The starting design is a nanobody with this sequence: EVQLVESGGGLVQPGGSLTLSCAASGSISAFNLAAWYRQAPGKKRELVAGISSKGVTIYMDSVKGRFTISRDNAKNSVYLQMNSLRAEDTAVYYCAALVLDGTLKQYWGQGTLVTVSS

Its target is a bacterial DUF4258 domain-containing protein: MARRHINEFEVAEVLRSPEQILPVREGRVVYQSRVKVKGLRRTYLIRVFVDIDRDPPEVVTVYRTSKVKKYWRE

A model of the two together, with the target as the first chain:
């Protein structure tokens, strides 16, 4: 789960308080939030993918990206 | 343990409206996602709409503009307002709560039948 230096607390925070929840495909949604790096002018997007058609639901992929505009829904 | 009880299902004509309600035994403000799913005969159960504890919403494309999910923390309830109903909206509708408690857990109501027919 913790790929590319994303810890469990960051994942839990996105799940607890997402800025956006978007459908990805049948049975999969993404919870995503923008995060600012302290002391820098960079904004990153943390994306947490959840399979909601599983019992129990599962987080299947987590990543952080600097390509916010590519994934952010206007 | 979360208990969810749906109400408001019934028979309605195409183009009609119906409001589904879901009463929860736990505080809905603690849910990561309160949601409505539906299962039509011969099809998989699918997400219809969801609302986070902070009011962020998600809708399946076929219901956008027709359905509205909402919540009332004081009444500990979640609602689905369904307008402009179509025959393909016929399904059993389930209230669901996604809770993060060390892991993700999903709780389900018993379901309420919505039939859209002339």
């Amino acid at each position: 789960m913790a790929r590319r230096h994303i810890n469990e607390f960051e994942v839990a925070e996105v799940l607890r308080s997402p800025e956006q929840i978007l459908p990805v495909r049948e049975g999969r949604v993404v919870y995503q939030s923008r995060v600012k790096v302290k002391g820098l002018r960079r904004t990153y997007l943390i994306r947490v993918f959840v399979d909601i058609d599983r019992d129990p639901p599962e987080v299947v992929t987590v990543y952080r990206t600097s390509k916010v505009k590519k994934y952010w829904r206007e | 343990e979360v208990q969810l009880v749906e109400s408001g299902g019934g028979l309605v004509q195409p183009g009609g409206s119906l409001t589904l309600s879901c009463a929860a035994s736990g505080s809905i403000s603690a849910f990561n996602l309160a949601a409505w799913y539906r299962q039509a005969p011969g099809k998989k159960r699918e997400l219809v709409a969801g609302i986070s504890s902070k009011g962020v919403t998600i809708y399946m494309d076929s219901v956008k503009g027709r359905f509205t999910i909402s919540r009332d923390n004081a009444k500990n309830s979640v609602y689905l307002q369904m307008n402009s109903l179509r025959a393909e909206d016929t399904a059993v509708y389930y209230c669901a709560a996604l809770v993060l408690d060390g892991t993700l857990k999903q709780y389900w109501g018993q379901g309420t039948l919505v039939t859209v027919s002339s």

Residues are numbered sequentially along each chain, without an antibody numbering scheme. The binder's N32 in CDR1 and S53 in CDR2 hydrogen-bond to the backbone of a target helix, at L15 and R16. CDR2 continues along the target's S17 to P23, a loop running into a strand. CDR3 rests against target A12, P57 and E58, while the binder's framework residues Y37 and L47 cover target I52.

All structures and changes in binding described here are computed, and none is measured. Each step makes replacements in the template, meaning the best design so far.

In CDR3, L98 touches target P57, and L104 touches P57 and E58. With budget only for variants that improve binding, does L98F with L104S qualify?

Prediction: It doesn't; binding drops sharply, and the binder has no reliable placement. Phenylalanine may crowd the proline, or serine may remove useful nonpolar cover, but the two effects cannot be separated.

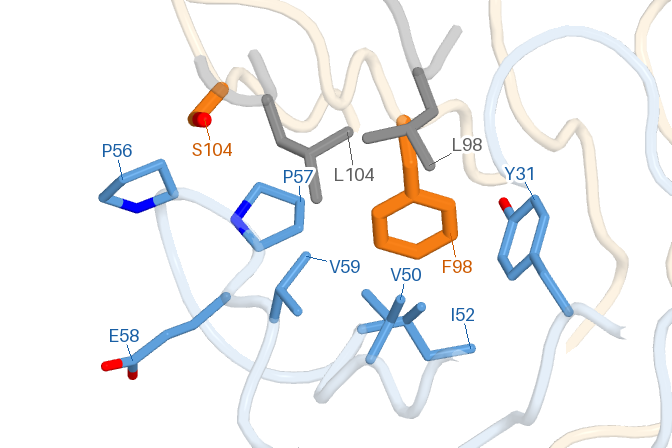
L98F and L104S near target P57 and E58, with old side chains gray, new ones orange and target residues blue. Throughout, dashed lines are the polar contacts of just the one model drawn; only those that persist from model to model count as bonds in the text.

K54 in CDR2 leans on target S17. Which word fits the K54R variant's binding, stronger or weaker?

Prediction: Weaker. Arginine keeps the S17 contact without adding a partner, and the binder's K64 now lies near target R73. Repulsion between those two positive charges may contribute.

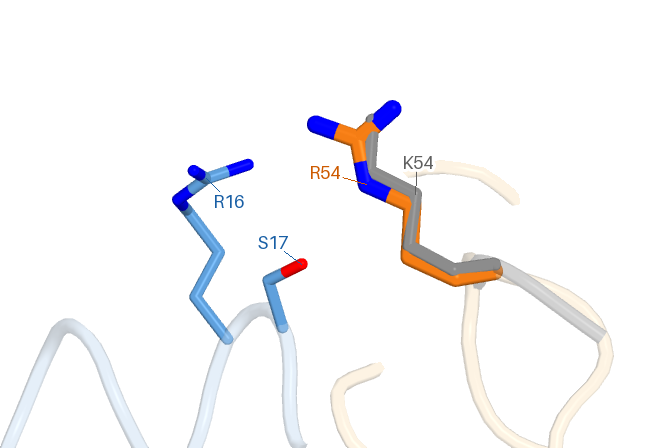
K54R beside target R16 and S17.

L33 in CDR1 only grazes target I21 and Y31. How would L33Y change the binder's engagement with the target?

Prediction: It weakens engagement greatly, leaving the bound arrangement uncertain. A lightly contacting residue need not have space around it, and the rigid tyrosine ring is probably too large here.

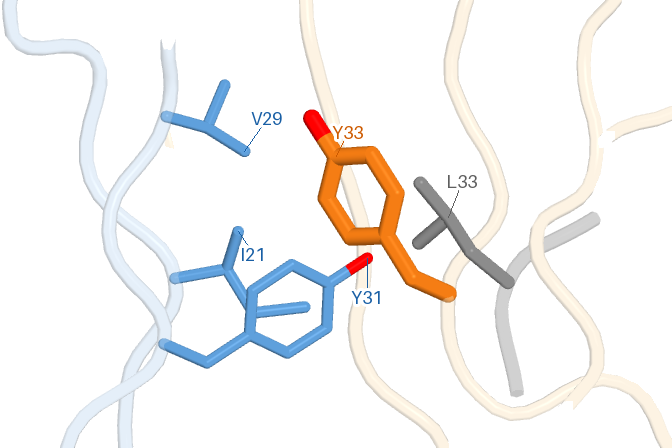
L33Y facing target I21, V29 and Y31.

V56 in CDR2 lies against the target strand at E19, Q20 and I21. Is V56T deleterious to binding?

Prediction: Yes, severely, and no dependable complex emerges. Threonine has nearly valine's shape but trades a methyl for a hydroxyl. This suggests that the spot needs a nonpolar surface, since burying a hydroxyl without a partner is costly.

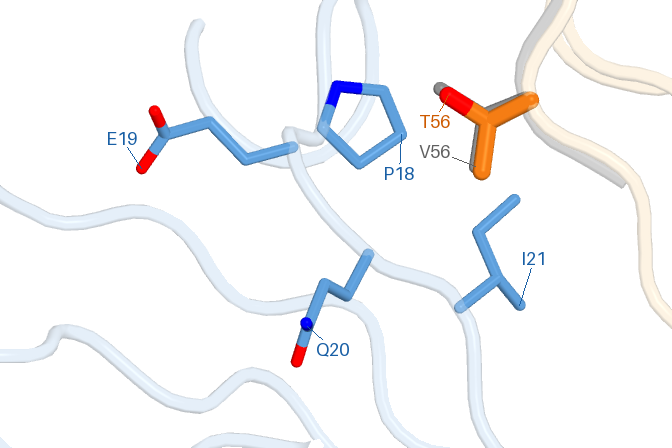
V56T laid onto the template's pose, beside target P18, E19, Q20 and I21.

The binder's L33 brushes target I21 and Y31, and its K54 touches target S17. Should I worry that L33Y with K54N might wreck binding?

Prediction: Yes, binding is expected to be much worse, with no clear docking position. L33Y alone already causes a large loss. K54N fails to rescue it, and its own effect remains unknown.

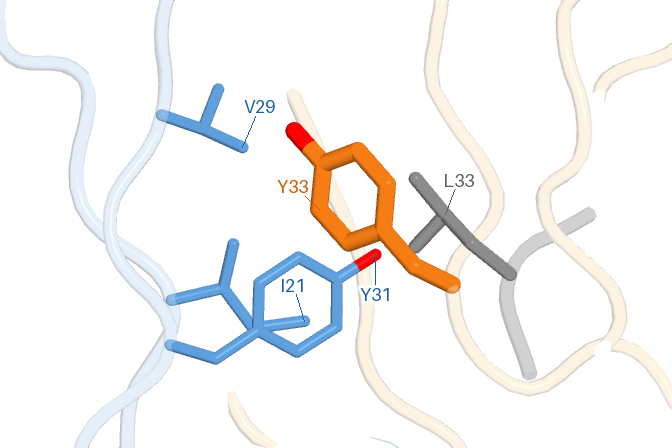
L33Y with target I21, V29 and Y31 around it.

In CDR2, S53 hydrogen-bonds to the backbone of target R16, and Y59 makes slight contact with target P23. Does S53A with Y59A leave binding better or worse than the template's?

Prediction: Far worse, and the binder cannot be placed with confidence. Alanine lacks serine's hydrogen-bonding hydroxyl, a plausible cause, though removing the tyrosine ring could also loosen CDR2.

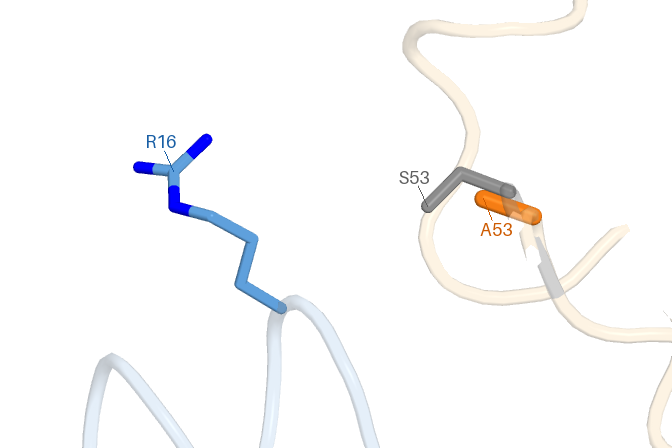
S53A next to target R16.

I58 in CDR2 nestles among target I21, L22, P23 and V29. If only improvements are worth paying for, does I58M qualify?

Prediction: It doesn't; binding falls a long way. Methionine reaches the same four residues, but the binder's V56 loses target I21. New contacts from binder K44, L98 and Q106 to target E26, Y31 and I52, respectively, do not compensate. The contacts explain little, although branched isoleucine may fit this patch more snugly than flexible methionine.

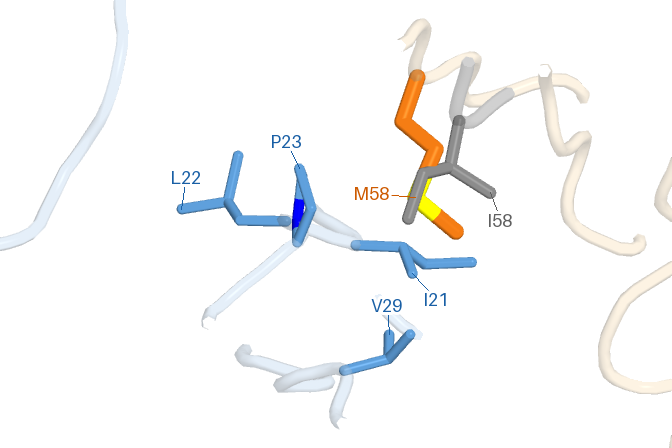
I58M among target I21, L22, P23 and V29.

S52 in CDR2 sits against target P18. Is the S52R variant's binding stronger or weaker?

Prediction: Much weaker, with no trustworthy bound structure. Serine probably occupies a tight space beside the proline, where a long, charged arginine would push the surfaces apart.

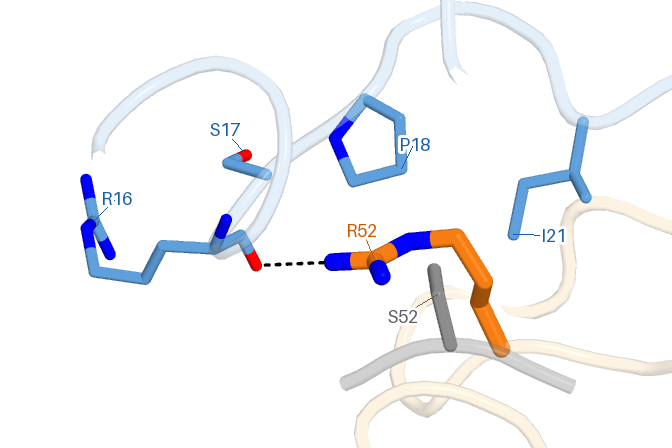
S52R near target R16, S17, P18 and I21.

The binder's L33 skims target I21 and Y31, while its V56 covers target E19, Q20 and I21. How would L33R with V56I change engagement?

Prediction: It weakens engagement heavily, and the binder's position is unresolved. Arginine may bury a charge beside nonpolar residues, and isoleucine may overfill the valine site. Neither replacement is tried alone.

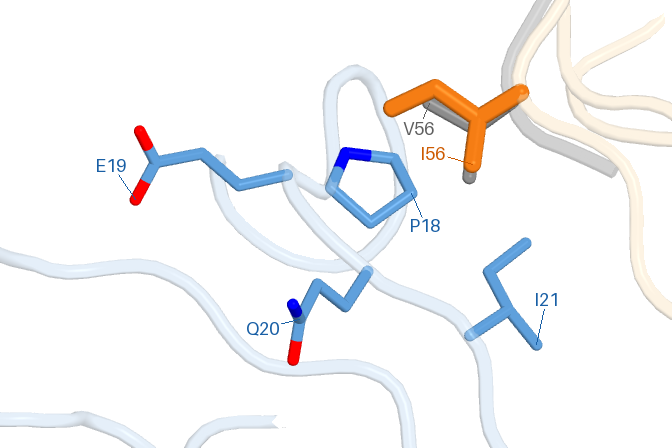
V56I overlaid on the template's pose, along target P18 to I21.

N32 in CDR1 hydrogen-bonds to the backbone of target L15. Is N32W deleterious to binding?

Prediction: Yes, strongly, and no convincing fit is found. Tryptophan removes the amide and brings a large double ring, which probably cannot be accommodated against the helix.

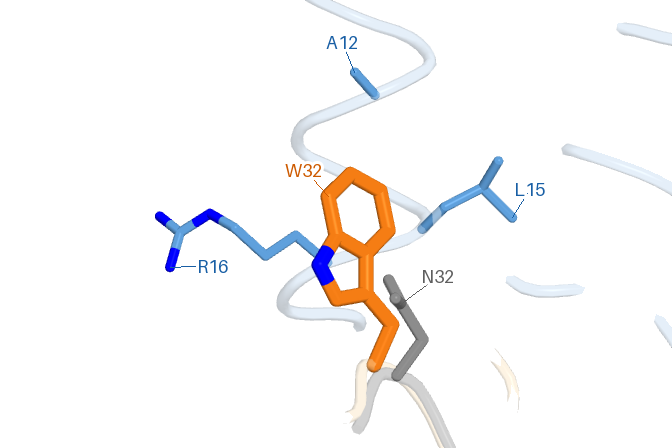
N32W beside target A12, L15 and R16.

Q106 in CDR3 rests on target P57. I'm worried Q106R might wreck binding; should I be?

Prediction: No, it should enhance binding greatly. Arginine keeps the P57 contact, hydrogen-bonds to the backbone of target I52 and R54, and forms a salt bridge with target D55. Its reach and positive tip appear to suit this acidic loop, even though binder K64 comes close to the like-charged target R73. Q106R enters the template.

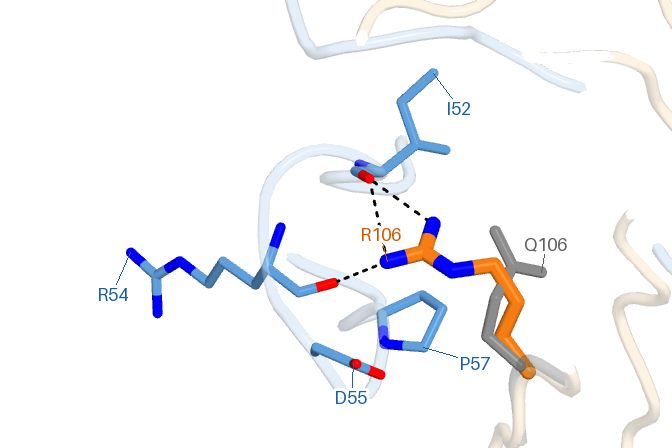
Q106R with target I52, R54, D55 and P57.

T103 in CDR3 has no lasting contact with the target. Does T103G leave binding better or worse than the template's?

Prediction: Better. Glycine makes no steady contact either, but binder K64 is no longer close to target R73. Any benefit is probably indirect, perhaps because glycine lets CDR3 bend more comfortably. T103G joins Q106R in the template.

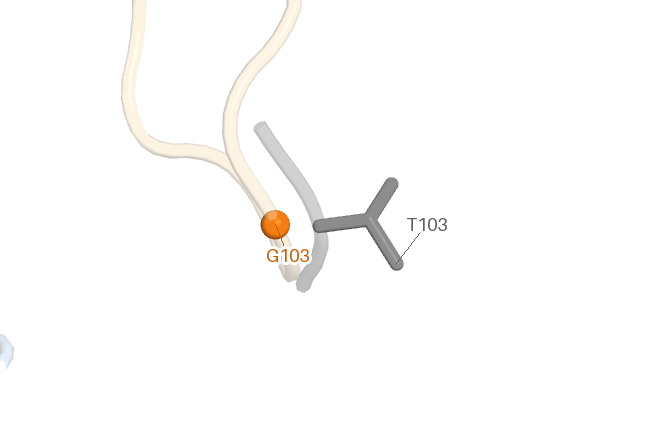
T103G, with no target residue close enough to be drawn.

G55 in CDR2 makes no consistent contact with the target. On a budget reserved for better binding, does G55S qualify?

Prediction: It doesn't; binding is about flat. Serine also stays off the target. Elsewhere, binder N32 gains a hydrogen bond to target Y31, and binder Y37 and L47 engage target D53, with no evident net benefit. The template keeps glycine.

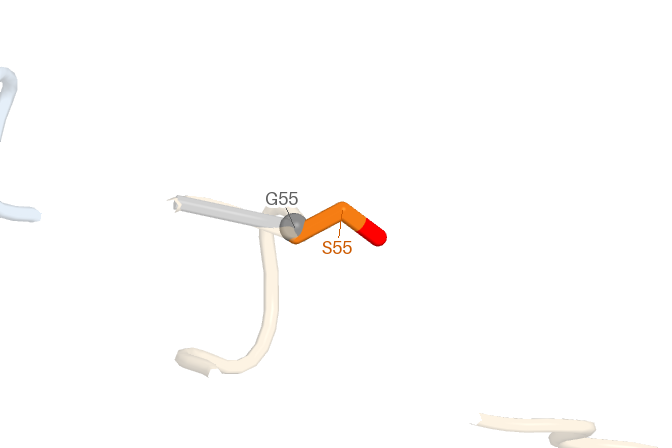
G55S, with no target residue within drawing range.

N32 in CDR1 touches target L15 and hydrogen-bonds to its backbone, while L98 in CDR3 lies on target P57. Which describes binding after N32I with L98D, stronger or weaker?

Prediction: Stronger. I32 gives up the hydrogen bond but fits against target L15, R16 and Y31, whereas D98 only brushes target Y31 and P57. Binder L100 gains packing and a backbone hydrogen bond with target R16, and binder L104 trades target V50 for E58. Binder R106 loses its bonds to target R54 and D55.

Closer packing along the helix is a plausible reason, with isoleucine fitting where tryptophan seems too bulky, but neither replacement can be credited alone. Both enter the template.

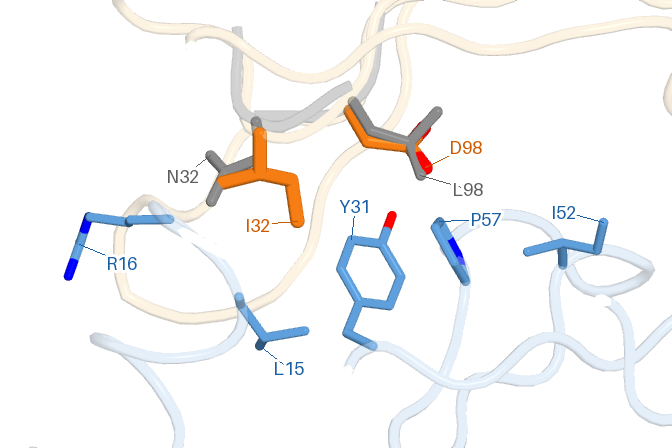
N32I and L98D with target L15, R16, Y31, I52 and P57.

Binder S52 meets target P18, and binder R106 touches target P57 while hydrogen-bonding to the backbone of I52. How would S52M with R106D change engagement?

Prediction: It weakens engagement drastically, leaving no credible bound arrangement. Methionine may crowd position 52, as arginine seems to, and aspartate may be repelled by target D55. Either or both could be responsible.

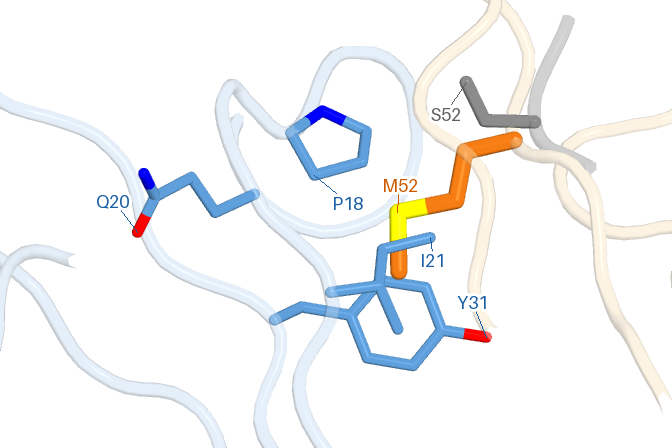
S52M laid onto the template's pose, near target P18, Q20, I21 and Y31.

R106 in the template still bonds to the backbone of target I52 and lies against P57. Is R106I deleterious to binding?

Prediction: No, it is roughly neutral. Isoleucine retains P57 but loses the hydrogen bond, and binder L104 lets go of target E58. Arginine's salt bridge is already absent in this template, which may be why nonpolar packing serves about as well. The template keeps R106.

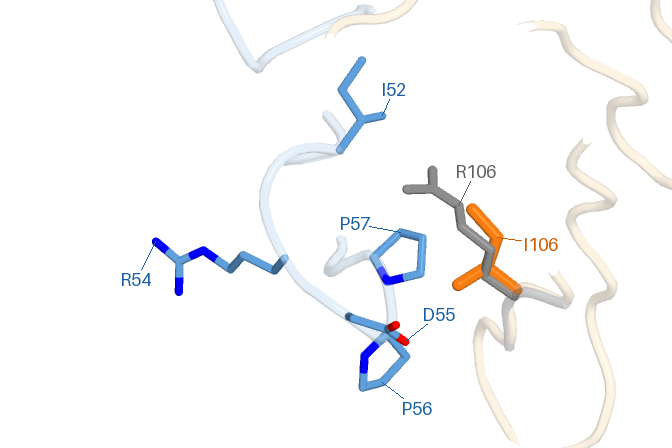
R106I beside target I52, R54, D55, P56 and P57.

The best design overall carries N32I, L98D, T103G and Q106R. It is predicted to bind far better than the starting design, with a confidently modelled interface. Its sequence is: EVQLVESGGGLVQPGGSLTLSCAASGSISAFILAAWYRQAPGKKRELVAGISSKGVTIYMDSVKGRFTISRDNAKNSVYLQMNSLRAEDTAVYYCAADVLDGGLKRYWGQGTLVTVSS

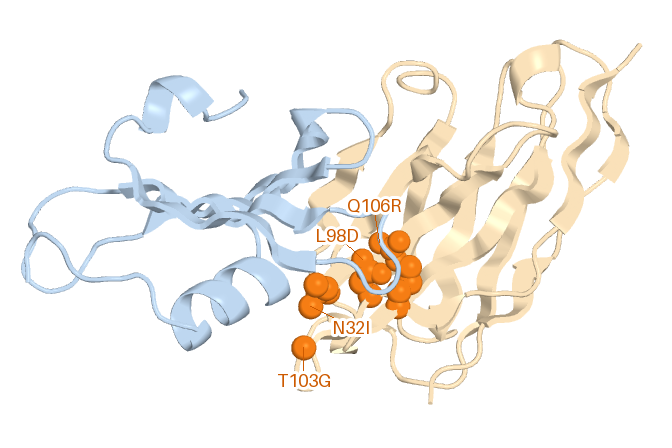
The whole final complex, with the target pale blue, the binder pale orange and side chains that differ from the start as orange spheres.

The predictions favor keeping the CDR2 contacts as they start. That means a small S52 against target P18, the S53 hydroxyl at the backbone of target R16, and branched, nonpolar V56 and I58 along the target strand. Even the conservative V56T and I58M bring large predicted losses, and lysine does better than arginine at position 54.

At the target helix, they favor a medium-sized nonpolar I32, seen only together with D98, and L100 against target A12, L15 and R16. In CDR3 they favor glycine at 103, with L104 and residue 106 covering target P57. Arginine at 106 far outperforms glutamine, although isoleucine matches it in the final background. The binder's framework completes the modelled interface: L47 lies on target I52, K44 forms a salt bridge with target E26, and W108 hydrogen-bonds to target D55. Binder K64 is again near target R73, so that like-charge pairing appears tolerable.

The predictions argue against large rings at binder positions 32 and 33, long side chains at 52, a polar group at 56 and a flexible methionine at 58.